# Reshaping a minibinder for a dinitrogenase cofactor biosynthesis protein

The target was a bacterial dinitrogenase iron-molybdenum cofactor biosynthesis protein: MRIAFTVFDKDKMIIDESFGRAKLFLVYDSGEKKWEEFENVQNFKAPQGAGLQAAQTIINANVDVVISKNIGPKAFNLLRSQNIKIYTTDEKDIKIVLKLFLEGKLEELKDPNQFGMG

The starting design was a 66-residue minibinder: NLLSDEERAEYFRKMDEPLDAAEKTSNPAEKKAYIRKARRLMNALPRAERGEPGAGAEEEEEEEEQ

The two are predicted to dock like this:
């Protein structure tokens, strides 16, 4: 299972508050028990598509689960169309959030929770 | 990567249109169809970046019509 986190601070492993504008994603592969890093590359010629560009990064990284504090409707709908589940949390520490997710204690988002940002 | 920045941006703009429509419709079947259109464009983008034949933004696969 490949679990992606939006990252505000990689060195402190702190979750970003927004999906589309995070600087990077950290992906944990629970089968291999390894972390990977993916840059959130944004094309400035399509600035309103930040969430869609981020979603493409996630889909191309073969991610099964995204954990983010907030996500917009377009990114949400596109990720869900690829059977990628989305979870949310008020906890900021990625290591703690990963533990909570693996224990089944995170809330799955059924609807987007950030509008106008993607 | 065989796409210019402008060509890649066009894919994201084309995905944006059906996703906007999906947000505005109250018809579940229409919403699903709009999201499927955006999904197909997202899947076509890596193929277009590699220059694969038939990987244009208008490419469609018929999975549910039979």

The site on the target comprised a loop carrying N43, K45 and A46, a helix carrying L52, Q53 and Q56, and a helical stretch from P73 to Q82. It mixed hydrophobic leucines with polar amides and positively charged lysines.

The binder's first helix ran from that loop past the target's L52 to its K74, while the second lay against the target's Q56, N77, L78, S81 and Q82. All structures and binding outcomes here were computed rather than measured. Each design was built from the best one so far, the incumbent, and compared with it.

## Design 1: M42A

M42A was predicted to diminish binding. In the binder's second helix, M42 had rested against Q56 and L78 of the target, and with alanine there, the binder could not be placed with confidence. Alanine's lone methyl group probably left empty a space that methionine had filled. The starting design remained the incumbent.

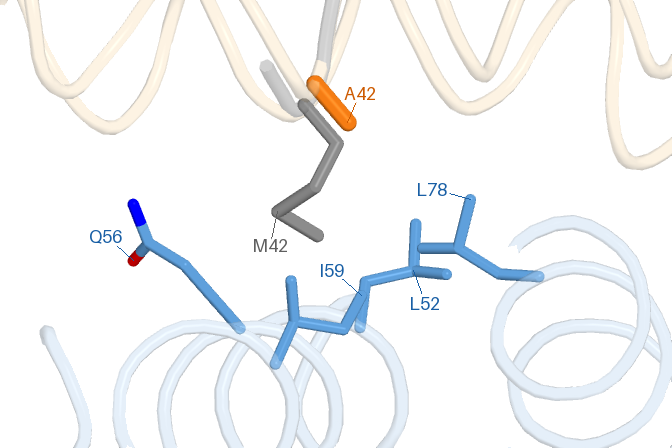
M42A laid onto the earlier pose, with the old side chain in gray, the new one in orange, and target residues L52, Q56, I59 and L78 in blue. Dashes in these pictures mark polar contacts in a single prediction; a bond that most other predictions lack is treated as absent in the text.

## Design 2: E6D+P46M

With E6D+P46M, the modelled interaction got stronger. In the first helix, E6 had formed a salt bridge with the target's K45, whereas the shorter D6 held no consistent contact in this model. In the second, P46 had only grazed the target's Q56 and N60, but M46 reached its hydrophobic I59. The binder's E49 also gained a hydrogen bond to target Q56.

The new hydrophobic contact was a plausible source of the gain, though neither substitution was tested alone. Both were carried forward.

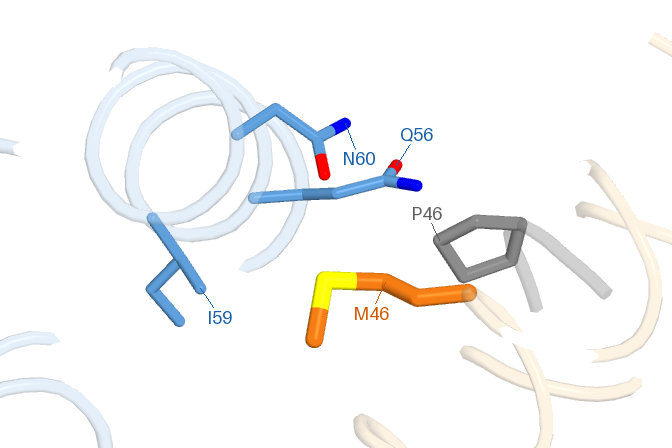
P46M beside target residues Q56, I59 and N60.

## Design 3: R39V+E49L

R39V+E49L was expected to reduce affinity sharply. Both substitutions put hydrophobic residues in place of charged ones on the second helix. R39 had lain against the target's S81 and Q82, which the short valine scarcely reached, and L49 could not reproduce the glutamate's hydrogen bond to target Q56. Either loss could have mattered, and the pair was dropped.

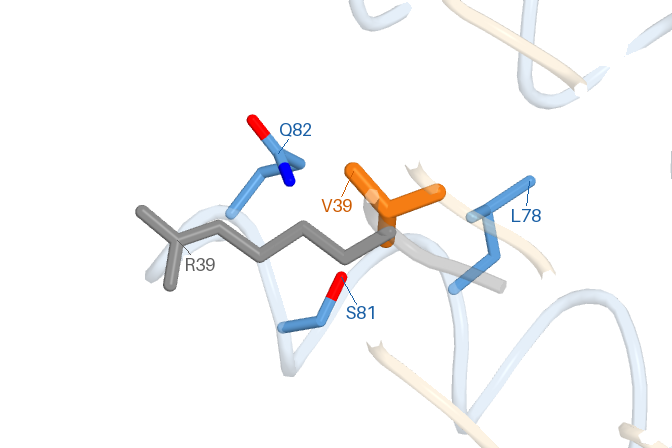
R39V with target residues L78, S81 and Q82.

## Design 4: F12Y+M46R

The F12Y+M46R design was far less likely to bind, by the model. In the incumbent, F12 on the first helix covered the target's L52 and Q53, and M46 met its I59. The variant added a hydroxyl to one hydrophobic contact and a charge to the other. It yielded no reliable bound arrangement to show which was responsible, and it was set aside.

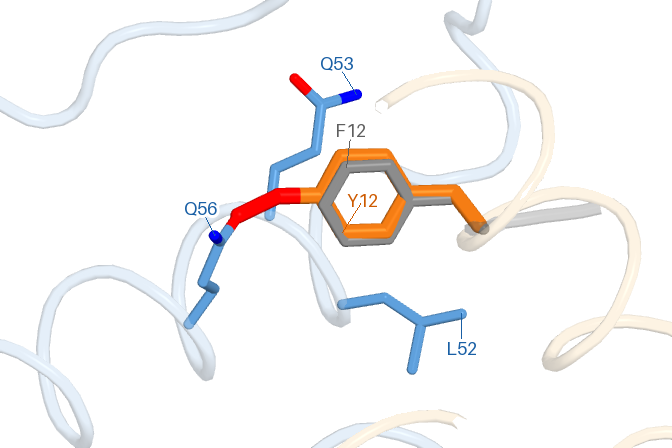
F12Y against target residues L52, Q53 and Q56.

## Design 5: L19I+E23R

L19I+E23R, both in the first helix, was predicted to be very harmful. L19 had nestled against the target's L52 and K74, and E23 against its P73, but the variant's placement was uncertain. Isoleucine branches closer to the backbone than leucine and may have fitted poorly, while arginine may have been repelled by target K74. Neither was kept.

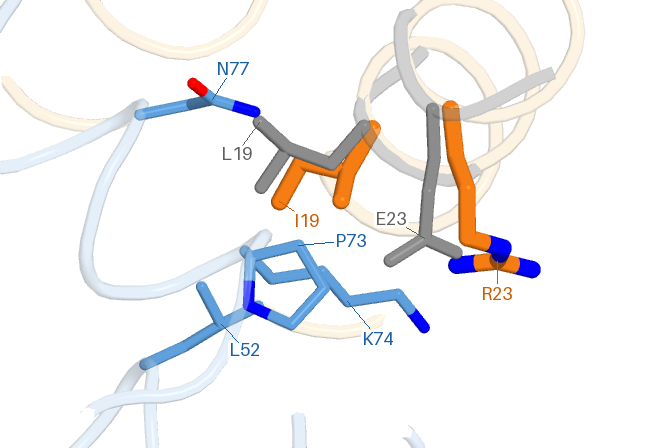
L19I and E23R overlaid on the earlier pose, near target residues L52, P73, K74 and N77.

## Design 6: M46R

M46R alone weakened the modelled interaction. The arginine still touched the target's I59 and even added a hydrogen bond to its N60, so the contacts did not readily explain the decline. Perhaps holding a charged group beside a hydrophobic patch cost more than the bond returned. Methionine stayed.

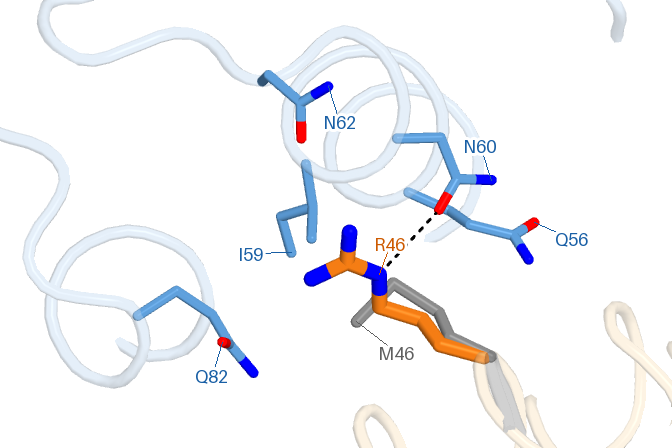
M46R among target residues Q56, I59, N60, N62 and Q82.

## Design 7: L19A

L19A was predicted to diminish binding greatly. Trimming the leucine removed the carbons that had met L52 and K74 of the target, and no dependable complex emerged. Lysine has a hydrocarbon stem beneath its charge, so those two target residues could together offer a greasy surface. This single substitution suggested that covering it mattered, and L19 was retained.

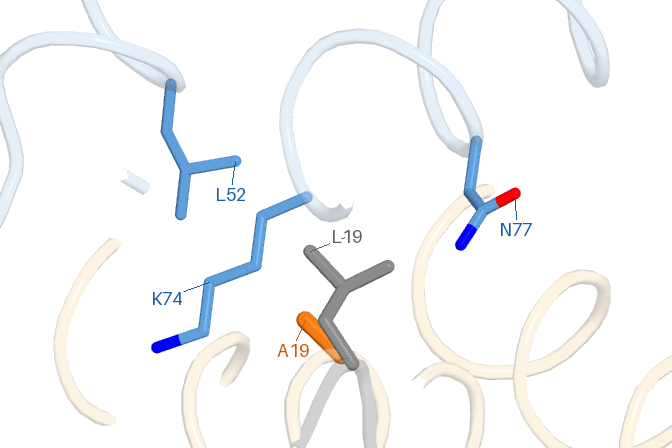
L19A superimposed on the earlier pose, with target residues L52, K74 and N77.

## Design 8: R8Q

R8Q was expected to enhance affinity. On the first helix, R8 had hydrogen-bonded to the target's Q56, whereas Q8 bonded to N43 in the target's loop. The binder's D5 also settled against target N43 and K45.

A neutral amide can both donate and accept hydrogen bonds, and it may have suited this lysine-bearing loop better than a positive charge did. Q8 joined D6 and M46 in the incumbent.

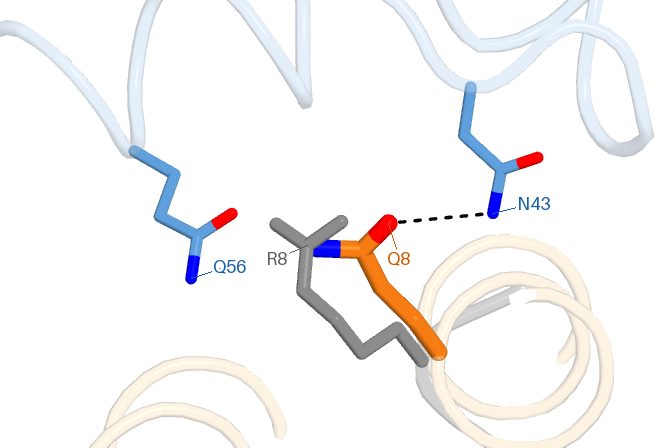
R8Q with target residues N43 and Q56.

## Design 9: D6E+E49Y

D6E+E49Y made the modelled interaction much weaker. In the current incumbent's model, D6 formed a salt bridge with target K45, and E6 preserved it. Y49, however, lost the hydrogen bond to target Q56 and only brushed that residue. The binder's M46 also came away from target I59, although its M15 gained contact with target L52.

These changes cast more suspicion on the bulky tyrosine, without isolating it. The incumbent stood.

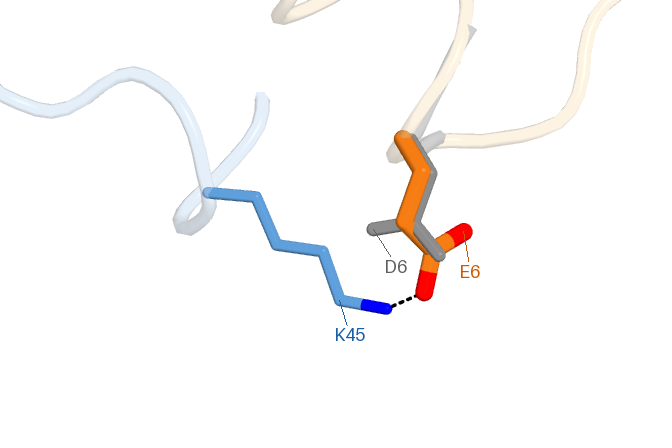
D6E next to target residue K45.

## Design 10: M42Y

By the model, M42Y left the binder far less likely to bind. Where methionine had fitted against the target's Q56 and L78, tyrosine gave no trustworthy bound structure. With alanine also unfavorable, the position seemed to need a side chain large enough to fill the space, yet slimmer and more flexible than an aromatic ring. M42 was kept.

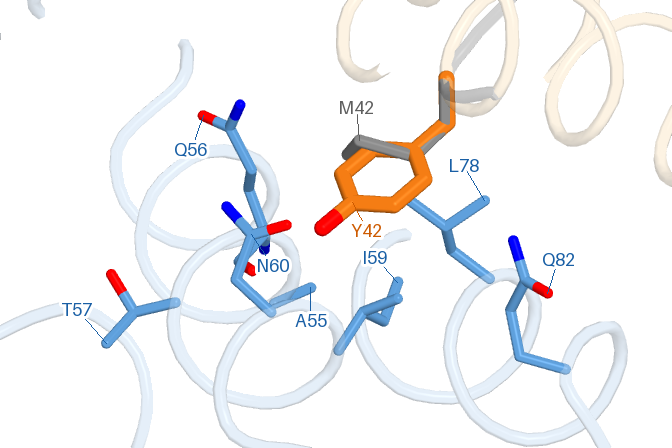
M42Y laid onto the earlier pose, amid target residues including Q56, I59, L78 and Q82.

## Design 11: L45H

L45H was predicted to be strongly harmful. On the second helix, L45 had made only glancing contact with target Q56, and histidine formed a hydrogen bond to it. The contacts alone did not account for the result. Leucine may have supported the binder's own fold, since it favors helices more than histidine does. The substitution was discarded.

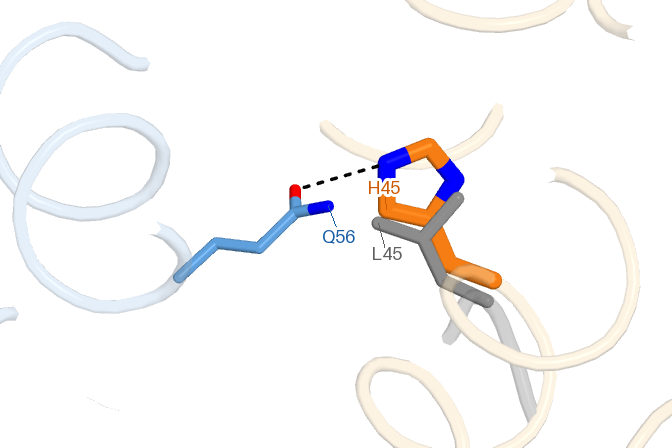
L45H beside target residue Q56.

## Design 12: F12Y

On its own, F12Y was predicted to be harmless, with binding about unchanged. Tyrosine preserved the ring's contacts with the target's A46, L52 and Q53 and added a hydrogen bond to its Q56, which the binder's L45 now also leaned against. The new bond may only have repaid the cost of taking the hydroxyl out of water. The incumbent kept F12.

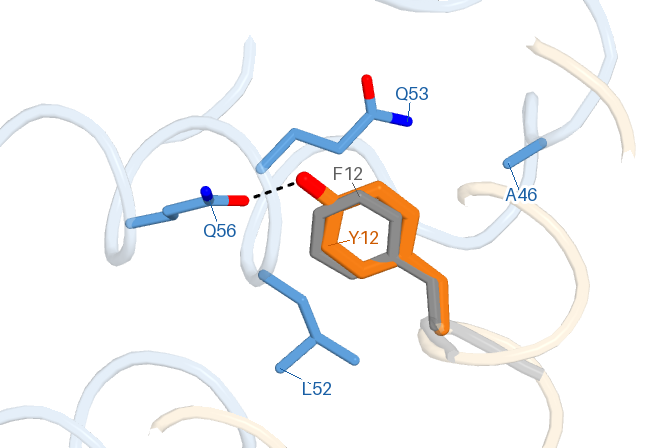
F12Y with target residues A46, L52, Q53 and Q56.

## Design 13: F12P+D16N+I35V

F12P+D16N+I35V was expected to reduce affinity severely, and it was not adopted. The substitutions removed the ring that covered target A46, L52 and Q53, neutralized a salt-bridge partner of target K74, and shortened the second-helix residue touching target N77. The model found no convincing placement. Proline's tendency to break helices made it a natural suspect, but the effects could not be separated.

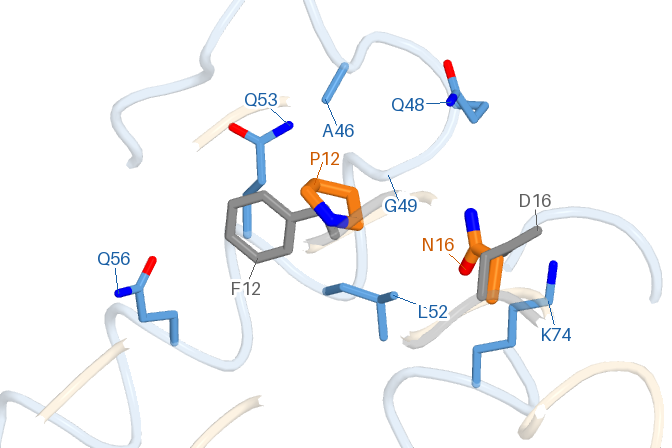
F12P and D16N overlaid on the earlier pose, with target residues including A46, L52, Q53 and K74.

## Design 14: D6S+Q8L+F12Y

Under D6S+Q8L+F12Y, the modelled interaction got far weaker. S6 gave up the salt bridge to target K45, and L8 touched target N43 without hydrogen-bonding to it. The binder's D5 lost its hold on both of those residues.

Y12 again bonded to target Q56, and both it and the binder's A9 now met target F44. As F12Y alone had been neutral, the loss of polar contacts with the loop was the likelier cause. The incumbent was unchanged.

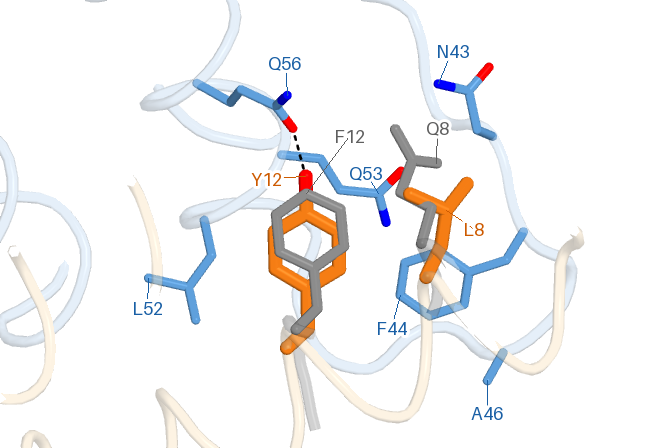
F12Y and Q8L near target residues N43, F44, A46, L52, Q53 and Q56.

## Design 15: N1S+F12Y+D16S

N1S+F12Y+D16S was predicted to boost binding. Position 1, at the binder's tip, had no lasting target contact before or after. Y12 kept the ring's packing and added its hydrogen bond to target Q56. S16 surrendered the salt bridge to target K74, but the binder's E23 formed one with that lysine. The binder's M15 and L45 also gained contact with target L52 and Q56, respectively.

Since F12Y alone had made little difference, the smaller residue at 16 may have helped the helix settle, although no design isolated it. All three substitutions entered the incumbent.

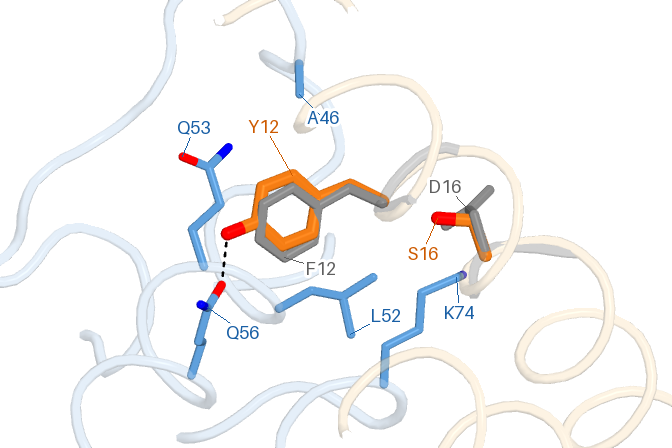
F12Y and D16S with target residues A46, L52, Q53, Q56 and K74.

## Design 16: Q8N+L19D+M42Y

Q8N+L19D+M42Y produced a design much less likely to bind, by the model. It shortened the amide that reached target N43, put a charge where leucine had met target L52 and K74, and brought a ring to the space by target Q56 and L78. No well-defined complex resulted. M42Y had been damaging alone and might have sufficed here, so little could be learned about the others. None was retained.

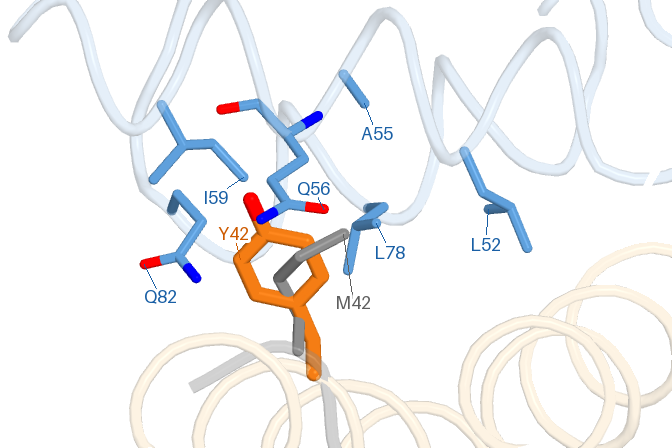
M42Y superimposed on the earlier pose, among target residues including L52, Q56, I59 and L78.

## Design 17: R39K

R39K left the expected affinity about where it was. Lysine lay along the target's S81 and Q82 just as arginine had, suggesting that this contact did not depend on arginine's particular head group. With no clear gain, R39 stayed.

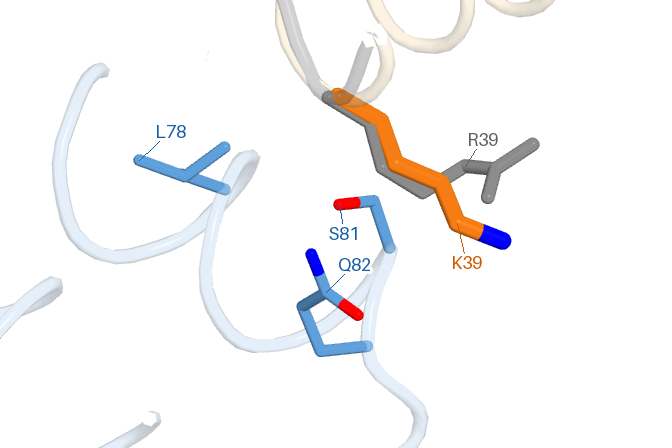
R39K alongside target residues L78, S81 and Q82.

## Design 18: A9G+D20P+M46S

A9G+D20P+M46S was predicted to diminish binding steeply. A9 had touched the target's K45 and A46, D20 had paired with its K74, and M46 had covered its Q56 and I59. The variant could not be positioned reliably. Glycine and proline may both have destabilized the first helix, while serine offered little to replace methionine's hydrophobic reach. The design was dropped.

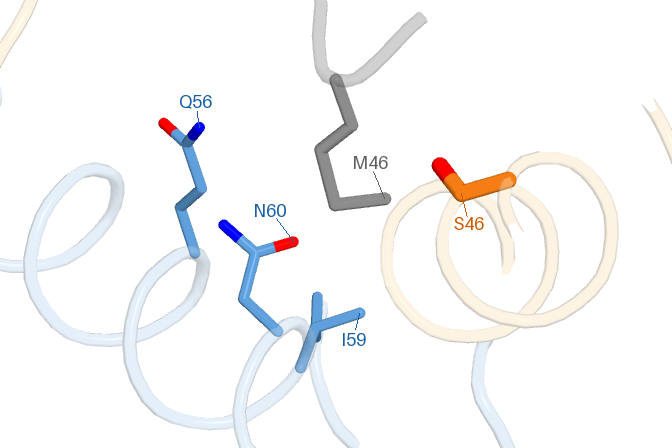
M46S laid onto the earlier pose, beside target residues Q56, I59 and N60.

## Design 19: D5L+R39N

With D5L+R39N, the modelled interaction held roughly steady. L5 preserved the hydrogen bond to target N43, which involved backbone, and its packing shifted from target K45 to F44. N39 still touched the target's S81 and hydrogen-bonded to its Q82, while the binder's A9 lost contact with target A46. Both positions appeared adaptable, though opposing effects could have cancelled. The incumbent remained.

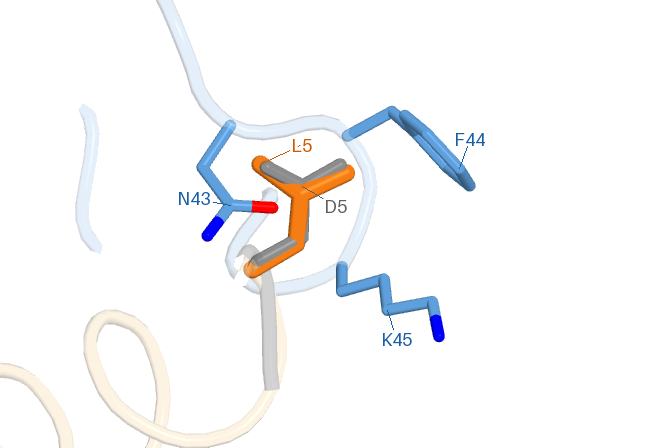
D5L with target residues N43, F44 and K45.

## The final design

The best overall was design 15, carrying N1S+E6D+R8Q+F12Y+D16S+P46M relative to the start. By the model it was far more likely to bind than the starting design, and its interface was predicted with confidence.

Final sequence: SLLSDDEQAEYYRKMSEPLDAAEKTSNPAEKKAYIRKARRLMNALMRAERGEPGAGAEEEEEEEEQ

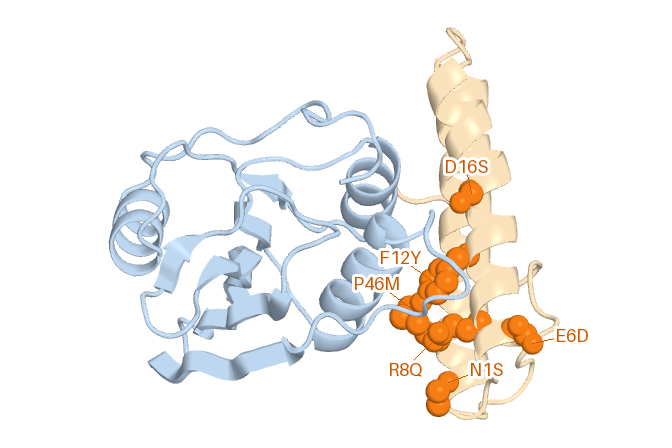
The final complex, with the target in pale blue, the binder in pale orange, and side chains that differ from the start as orange spheres.

## What this target wants from a binder

The predictions favored a closely fitted hydrophobic center: binder L19 against target L52 and K74, binder M42 against target Q56 and L78, and binder M46 reaching target I59. Single substitutions supported all three. At binder position 12, either phenylalanine or tyrosine served to cover target L52 and Q53.

Around that center, they favored polar partners. The binder's Q8 offered an amide to target N43, its D6 an acid to target K45, and its D20 and E23 acids to target K74. Binder E49 hydrogen-bonded to target Q56, and both designs that replaced it fared much worse, though the evidence for all these acids came from combined substitutions. Binder position 39 accepted arginine, lysine or, alongside D5L, asparagine, all polar residues able to reach target S81 and Q82.

On the binder, the predictions argued against alanine at 19 or 42, tyrosine at 42, histidine at 45 and arginine at 46. Less directly, they also disfavored proline within the first helix and stripping away the polar contacts with the target's loop. An added hydrogen bond did not by itself promise stronger predicted binding: those from R46 and H45 both came in designs that did worse than with the hydrophobic residue left in place.